Interviewer: The target is a ferredoxin from Pseudomonadota: MPRGCKCKGHIMISVTFITNDNKVLQGPENSNLLRISLRGQGGIPFKCGGGLCGTCKCRIEQGQEHVDAVKPKERKHLSDEQIDQGYRMACQTFVNGDVSVSW

The starting binder is an antibody Fv: VH: EVQLVQSGAEVKKPGASVKVSCKASGYTITDHPQHWVRQAPGQGLEWIGYIALKLEFETYARKFQGRVTMTADTSTSTVYMELSSLRSEDTAVYYCARLVDDVEPGDDYWGQGTLVTVSS VL: DVQVTQSPSSLSASVGDRVTITCRSSQSVRYSNGKYWLSWYLHKPGKAPQLLIYEYNRRASGVPDRFSGSGSGTDFTLTISSLQPEDFATYYCQQDSNNLYTFGQGTKVEIK

Folding the sequences together gives this model.
Amino acid sequence: MPRGCKCKGHIMISVTFITNDNKVLQGPENSNLLRISLRGQGGIPFKCGGGLCGTCKCRIEQGQEHVDAVKPKERKHLSDEQIDQGYRMACQTFVNGDVSVSW
Amino acid sequence: EVQLVQSGAEVKKPGASVKVSCKASGYTITDHPQHWVRQAPGQGLEWIGYIALKLEFETYARKFQGRVTMTADTSTSTVYMELSSLRSEDTAVYYCARLVDDVEPGDDYWGQGTLVTVSS
Amino acid sequence: DVQVTQSPSSLSASVGDRVTITCRSSQSVRYSNGKYWLSWYLHKPGKAPQLLIYEYNRRASGVPDRFSGSGSGTDFTLTISSLQPEDFATYYCQQDSNNLYTFGQGTKVEIK
Repeated sequence: MPRGCKCKGHIMISVTFITNDNKVLQGPENSNLLRISLRGQGGIPFKCGGGLCGTCKCRIEQGQEHVDAVKPKERKHLSDEQIDQGYRMACQTFVNGDVSVSW
Repeated sequence: EVQLVQSGAEVKKPGASVKVSCKASGYTITDHPQHWVRQAPGQGLEWIGYIALKLEFETYARKFQGRVTMTADTSTSTVYMELSSLRSEDTAVYYCARLVDDVEPGDDYWGQGTLVTVSS
Repeated sequence: DVQVTQSPSSLSASVGDRVTITCRSSQSVRYSNGKYWLSWYLHKPGKAPQLLIYEYNRRASGVPDRFSGSGSGTDFTLTISSLQPEDFATYYCQQDSNNLYTFGQGTKVEIK
């Protein structure tokens, strides 16, 4: 069960930002991973936010089953091996349960 | 071809607000942050902030926090910057820009600038 | 906040001279992915700024080879190997650190 908090009718999920001293931030279900990072200073790098650049590359260390499917845009920056290892473009990734990320 | 076209020059009194528009064409404004930069007479370039529409995120330089708001209308591909509580030192040319990222080729795009004059 | 300081504030040079402008950041600007997000701009009155260098050492599209960038850590350099008449302008470094952007104060390059 995600460690989410119900706030104003939302189910909350938690993201642990391993590379930033395991900082934990929360957002509602189906939140964009990069947006959570930007709003709470999670530390994932950012330049475009539209899936066109590779700057927001990260790895889902735990909770891969809680993120949405890899998008075609991400394959411009991620090999099949990297995808198998849990790499995602944070700007293209939506989170529906607890996850931990590194970069 | 990417173009950023800004609204015309404005003259304002101290204490008023100004809202500058920037219409983008040649790309989808939700795919890139939209920046604002100004230059006052005799001064250097000064970054104001950006809005990242797809991420529903805005950030502003500390100097402008509390006085600036950035918004957009995606149906007209237009972004706005509103600066309130104007002072004479806010007299400047205001630029909207799509700054460089690591998408090749390495290009940025700037609007033509909007002169805002604040005088009593 | 990260502070970015350029040196010198102005200089005078002749066509053909080698010109060097430095940019110092108050904090290291290396991202965890190994990149330095440091850019150089040329700015002339009445025109929008023109990107010259991005990612500290990459030339933007259409920028001549006489412009080069270098540096590491907190210290970065723009070099113009042979100054041309069109290079009379004010130059700015610009840094992205923690998703906040800062311009240096500018360096005015004047033709003798």

Where do they meet?

Designer: Mainly at the target's loop around P45, F46 and K47, continuing to L52, C53 and T55, and at a helix bearing L34, R35, L38 and R39. Numbering runs sequentially along each chain, without an antibody scheme. All the structures and binding effects here are computed, and none is measured.

Interviewer: What does light-chain W37Y do in CDR-L1?

Designer: Predicted binding is far weaker. The tryptophan lies against target K47, and with tyrosine the complex has no reliable arrangement. The smaller ring may not cover enough of the loop. Tryptophan stays.

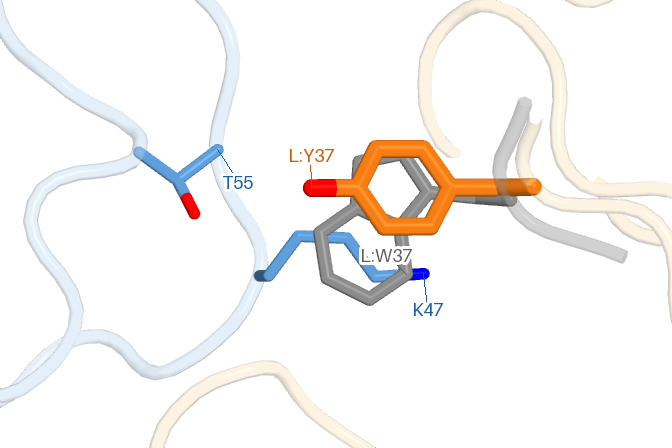
Light-chain W37Y beside target K47 and T55, with the old side chain gray, the new one orange and target residues blue. In every panel, a dashed line is a polar contact in that particular model; some don't hold up in repeat predictions, and the text doesn't count them.

Interviewer: And heavy-chain D31F, in CDR-H1?

Designer: Computed binding is about level. Phenylalanine keeps the aspartate's contact with target L52 and adds target G50. Elsewhere, light-chain S32 meets target W103, and heavy-chain K54 no longer sits near the like-charged target K73. These changes bring no clear gain, so aspartate remains.

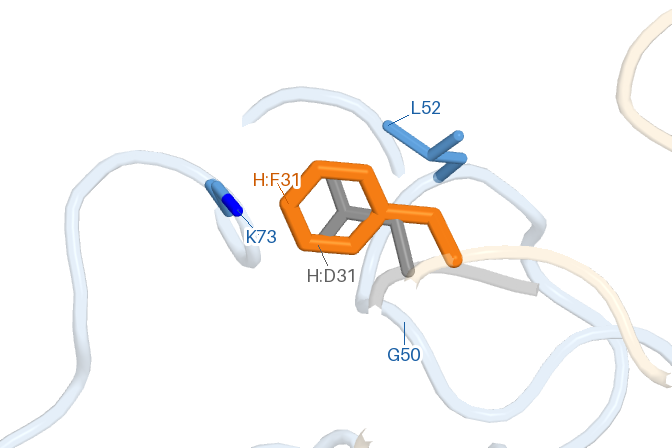
Heavy-chain D31F with target G50, L52 and K73.

Interviewer: What about heavy-chain F57R, in CDR-H2?

Designer: It scores far below the parent sequence and is dropped. Phenylalanine rests on target L38 and R39, whereas the arginine variant cannot be placed with confidence. Trading a nonpolar ring for a positive charge beside a target arginine plausibly costs packing and adds repulsion.

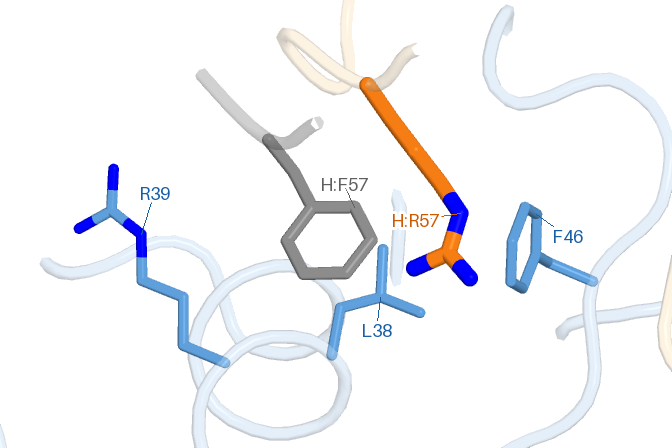
Heavy-chain F57R with target L38, R39 and F46.

Interviewer: How does light-chain S32Y fare in CDR-L1?

Designer: The modelled interface improves. Serine only grazes target P45 and W103, while tyrosine settles against both, probably because proline and tryptophan rings offer good surfaces for an aromatic side chain. Light-chain W37 also gains contact with target P45, F46 and T55, though light-chain D96 loses its salt bridge to target K47. This variant becomes the parent sequence.

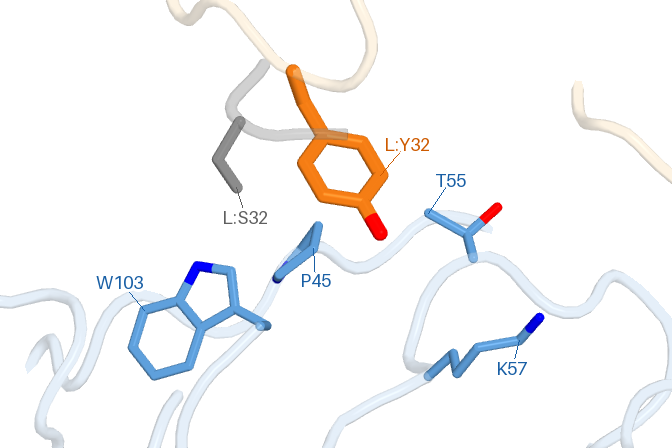
Light-chain S32Y with target P45, T55, K57 and W103.

Interviewer: What happens with light-chain E55V, in CDR-L2?

Designer: Computed binding goes down, so glutamate stays. It forms a salt bridge with target K47, and valine makes no lasting contact. Light-chain D96 and Y101 engage that lysine instead, apparently without making up the loss. Heavy-chain V103 also leaves target L52, and light-chain W37 leaves target P45.

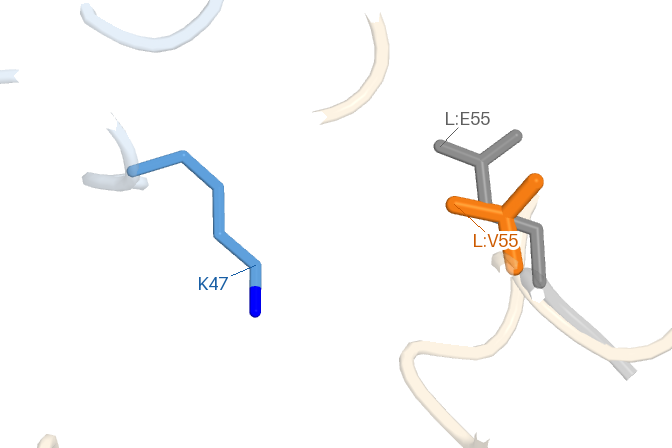
Light-chain E55V with target K47.

Interviewer: And heavy-chain F57Y?

Designer: Predicted binding is essentially unchanged. Tyrosine lies on target L38 and R39 just as phenylalanine does, suggesting that the ring does the work and the hydroxyl is tolerated. The parent sequence keeps phenylalanine.

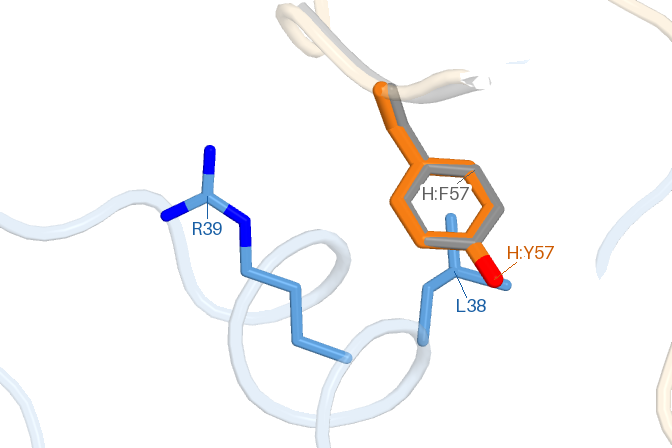
Heavy-chain F57Y with target L38 and R39.

Interviewer: What about heavy-chain H32I, L55Y and E56Y together with light-chain E55D?

Designer: The combination is computed to be strongly unfavorable and is discarded. In the parent sequence, heavy-chain H32 brushes target C48 and L52, and heavy-chain L55 sits against target L34 and F46. Heavy-chain E56 pairs with target R35 and makes a backbone hydrogen bond to target R39, while light-chain E55 pairs with target K47. The variant has no dependable pose. Bulkier rings or disrupted salt bridges could be responsible, but no single edit can be blamed.

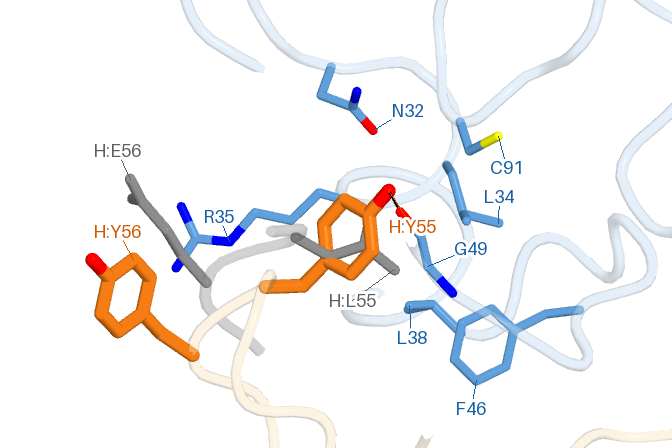
Heavy-chain L55Y and E56Y with target residues including L34, R35, L38 and F46.

Interviewer: What does heavy-chain E104R do in CDR-H3?

Designer: Predicted binding is stronger, and the edit joins light-chain S32Y in the parent sequence. The charge reverses, but neither side chain touches the target consistently, so the contacts do not explain the gain.

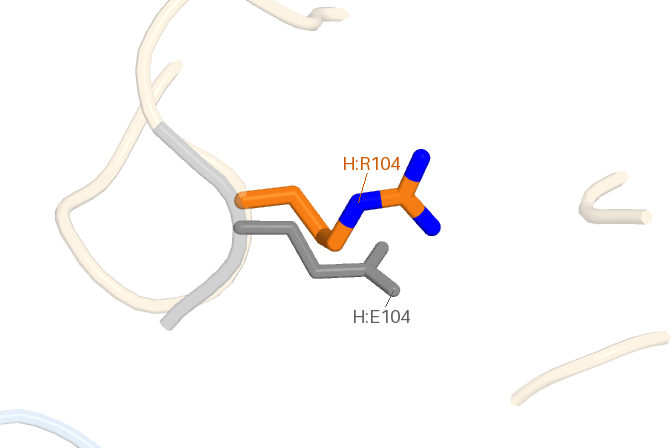
Heavy-chain E104R, with no target residue near enough to draw.

Interviewer: And heavy-chain P33M and V103Y with light-chain R30L and W37F?

Designer: The modelled interface deteriorates sharply, and none is kept. Beforehand, heavy-chain P33 contacts target F46, K47 and C48, and heavy-chain V103 contacts target L52 and C53. Light-chain R30 skims the target loop from G43 to F46, and light-chain W37 covers target P45, F46, K47 and T55. Afterward the binder shifts, no replacement holds a steady contact, and target K47 loses its salt bridges to heavy-chain D102 and light-chain E55. The edits' individual effects cannot be separated.

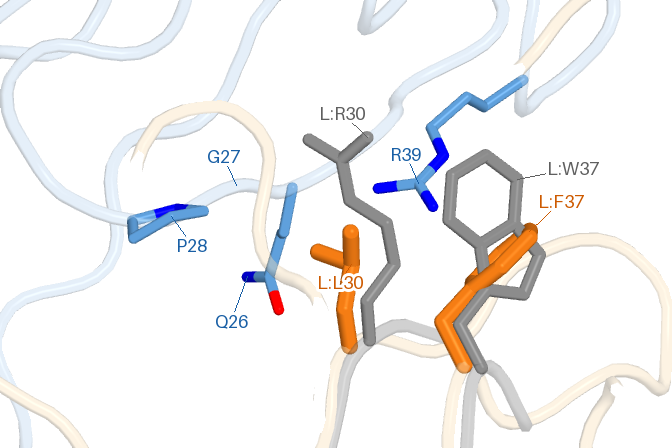
Light-chain W37F and R30L, with the old binder laid onto the new pose, near target Q26, G27, P28 and R39.

Interviewer: How does light-chain E55Q compare?

Designer: It scores below the parent sequence and is set aside. Glutamine has nearly glutamate's shape but no charge, and the salt bridge to target K47 disappears. Heavy-chain D102 loses its bridge to that lysine too, while light-chain D96 gains one. Taken with the valine result, this suggests that the negative charge matters here.

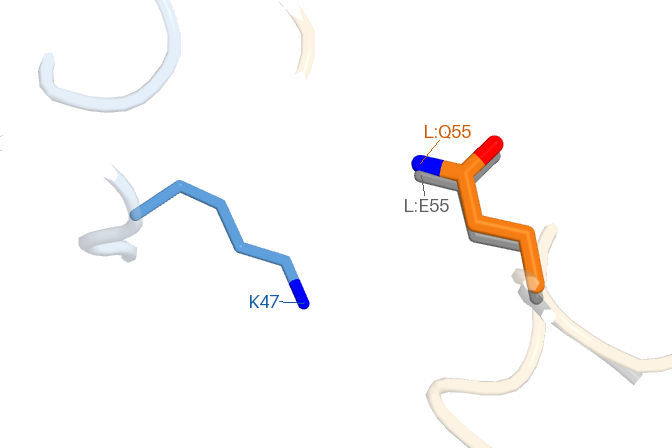
Light-chain E55Q with target K47.

Interviewer: What about heavy-chain K54Y, in CDR-H2?

Designer: Computed binding holds roughly steady. The lysine sits near target K73, another positive charge. Tyrosine removes that pairing, touches target G50 and Q92, and hydrogen-bonds to the latter. The contacts leave the lack of gain unexplained, and lysine is retained.

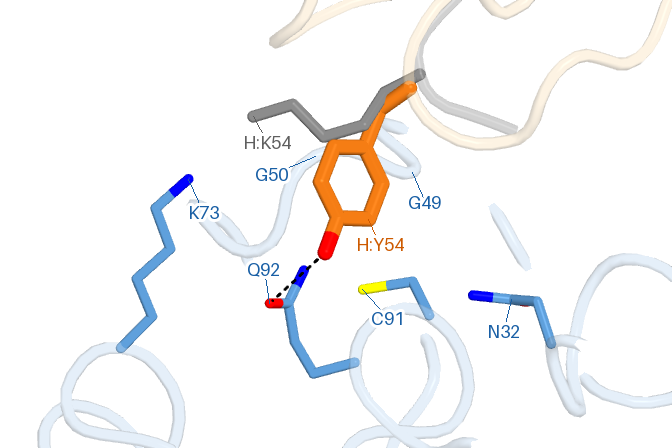
Heavy-chain K54Y with target residues including G50, K73 and Q92.

Interviewer: And heavy-chain F57N?

Designer: Predicted binding is weaker, so the parent sequence stands. Asparagine still reaches target L38 but loses target R39. A small polar side chain seems unable to span the surface that either aromatic ring covers.

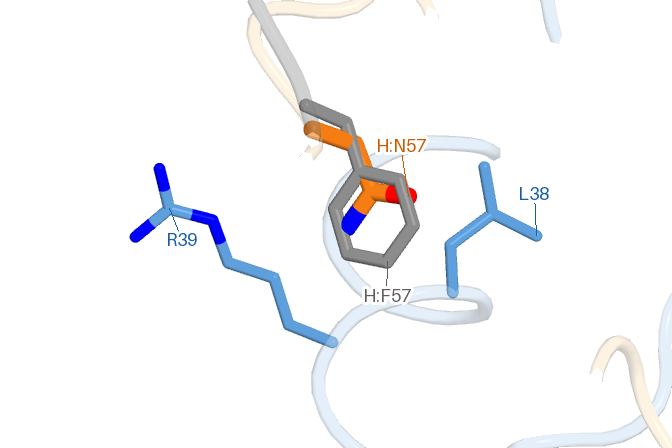
Heavy-chain F57N with target L38 and R39.

Interviewer: What does light-chain W37E do?

Designer: It is computed to be unfavorable and is not adopted. Glutamate forms a salt bridge with target K47 but gives up tryptophan's packing across target P45, F46, K47 and T55. Light-chain Y32 also loses target W103, although light-chain R30 gains a hydrogen bond to the backbone of target I44. As with the tyrosine edit here, the likely cost is losing tryptophan's broad surface.

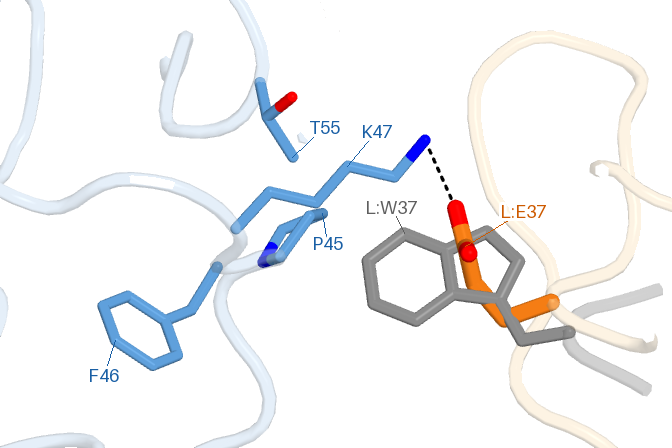
Light-chain W37E with target P45, F46, K47 and T55.

Interviewer: What about heavy-chain L53P, K54H, F57Y and V103S together?

Designer: Computed binding goes up, and all four enter the parent sequence. Heavy-chain position 53 has no stable target contact before or after. Heavy-chain H54 trades the lysine's closeness to target K73 for hydrogen bonds to the backbone of target C48 and G49, and rests on that glycine. Heavy-chain Y57 keeps target L38 and R39, and heavy-chain S103 keeps target L52 and C53.

Elsewhere, heavy-chain D101 gains target C53 and light-chain R30 gains target P45, while heavy-chain D102 loses its bonds to target K47 and T55. Histidine's polar ring plausibly suits the loop's backbone, but the credit belongs to the group.

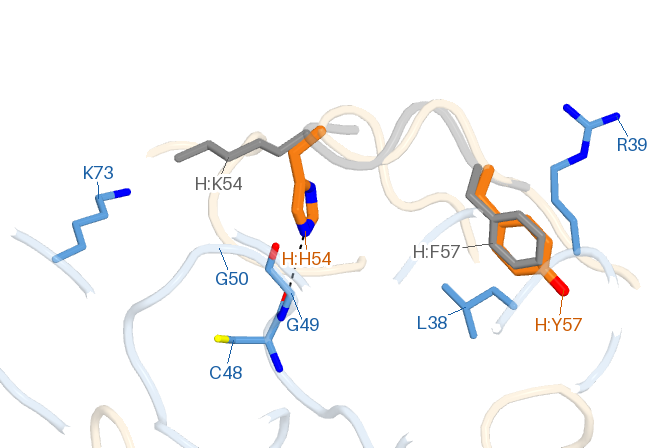
Heavy-chain K54H and F57Y with target L38, R39, C48, G49, G50 and K73.

Interviewer: And light-chain Y32S?

Designer: The modelled interface deteriorates, so tyrosine stays. Restoring serine removes the packing on target P45 and W103. Light-chain R30 loses target G43 and P45, and light-chain E55 loses its salt bridge. New heavy-chain contacts with target R39, K47 and C53 apparently do not compensate.

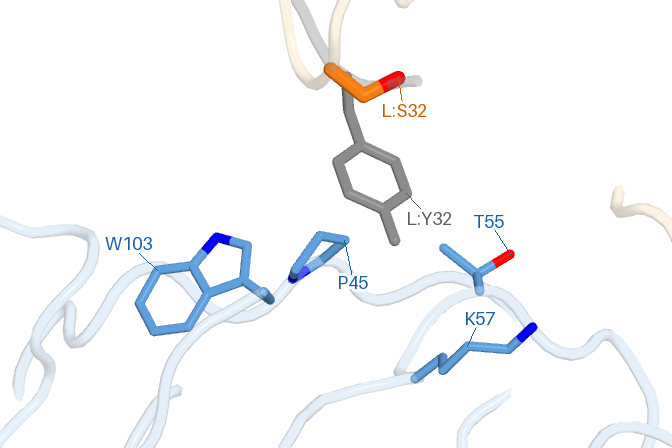
Light-chain Y32S with target P45, T55, K57 and W103.

Interviewer: Which design comes out best overall?

Designer: The one carrying light-chain S32Y and heavy-chain L53P, K54H, F57Y, V103S and E104R. It scores far above the start, and its interface is predicted with confidence.

Its sequence is: VH: EVQLVQSGAEVKKPGASVKVSCKASGYTITDHPQHWVRQAPGQGLEWIGYIAPHLEYETYARKFQGRVTMTADTSTSTVYMELSSLRSEDTAVYYCARLVDDSRPGDDYWGQGTLVTVSS VL: DVQVTQSPSSLSASVGDRVTITCRSSQSVRYYNGKYWLSWYLHKPGKAPQLLIYEYNRRASGVPDRFSGSGSGTDFTLTISSLQPEDFATYYCQQDSNNLYTFGQGTKVEIK

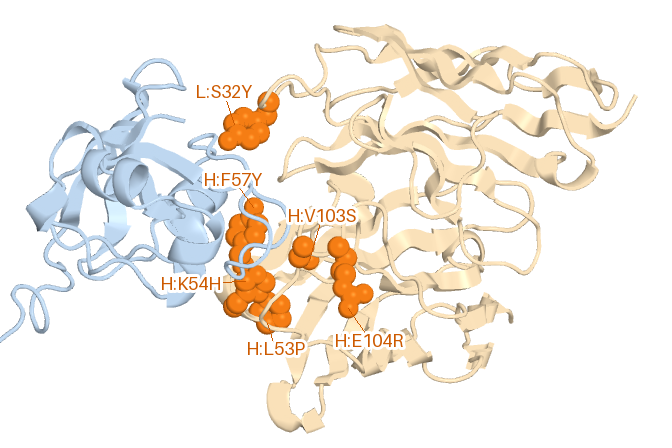
The final complex, with the target pale blue, the binder pale orange and side chains that differ from the start as orange spheres.

Interviewer: What does this target want from a binder?

Designer: The predictions favor aromatic packing together with a well-placed negative charge. That means tryptophan at light-chain 37 across the target's P45 to K47 stretch, tyrosine at light-chain 32 against target P45 and W103, and phenylalanine or tyrosine at heavy-chain 57 on target L38 and R39. Glutamate at light-chain 55 supplies the partner for target K47.

They also favor arginine at heavy-chain 104, for unclear reasons. Histidine at heavy-chain 54, bonding to the target's backbone, has support only alongside its companion edits.

The predictions argue against neutralizing light-chain E55, shrinking light-chain W37 or Y32, and placing arginine or asparagine at heavy-chain 57. Added contacts alone, as with a new aromatic ring at heavy-chain 31 or 54, need not strengthen predicted binding.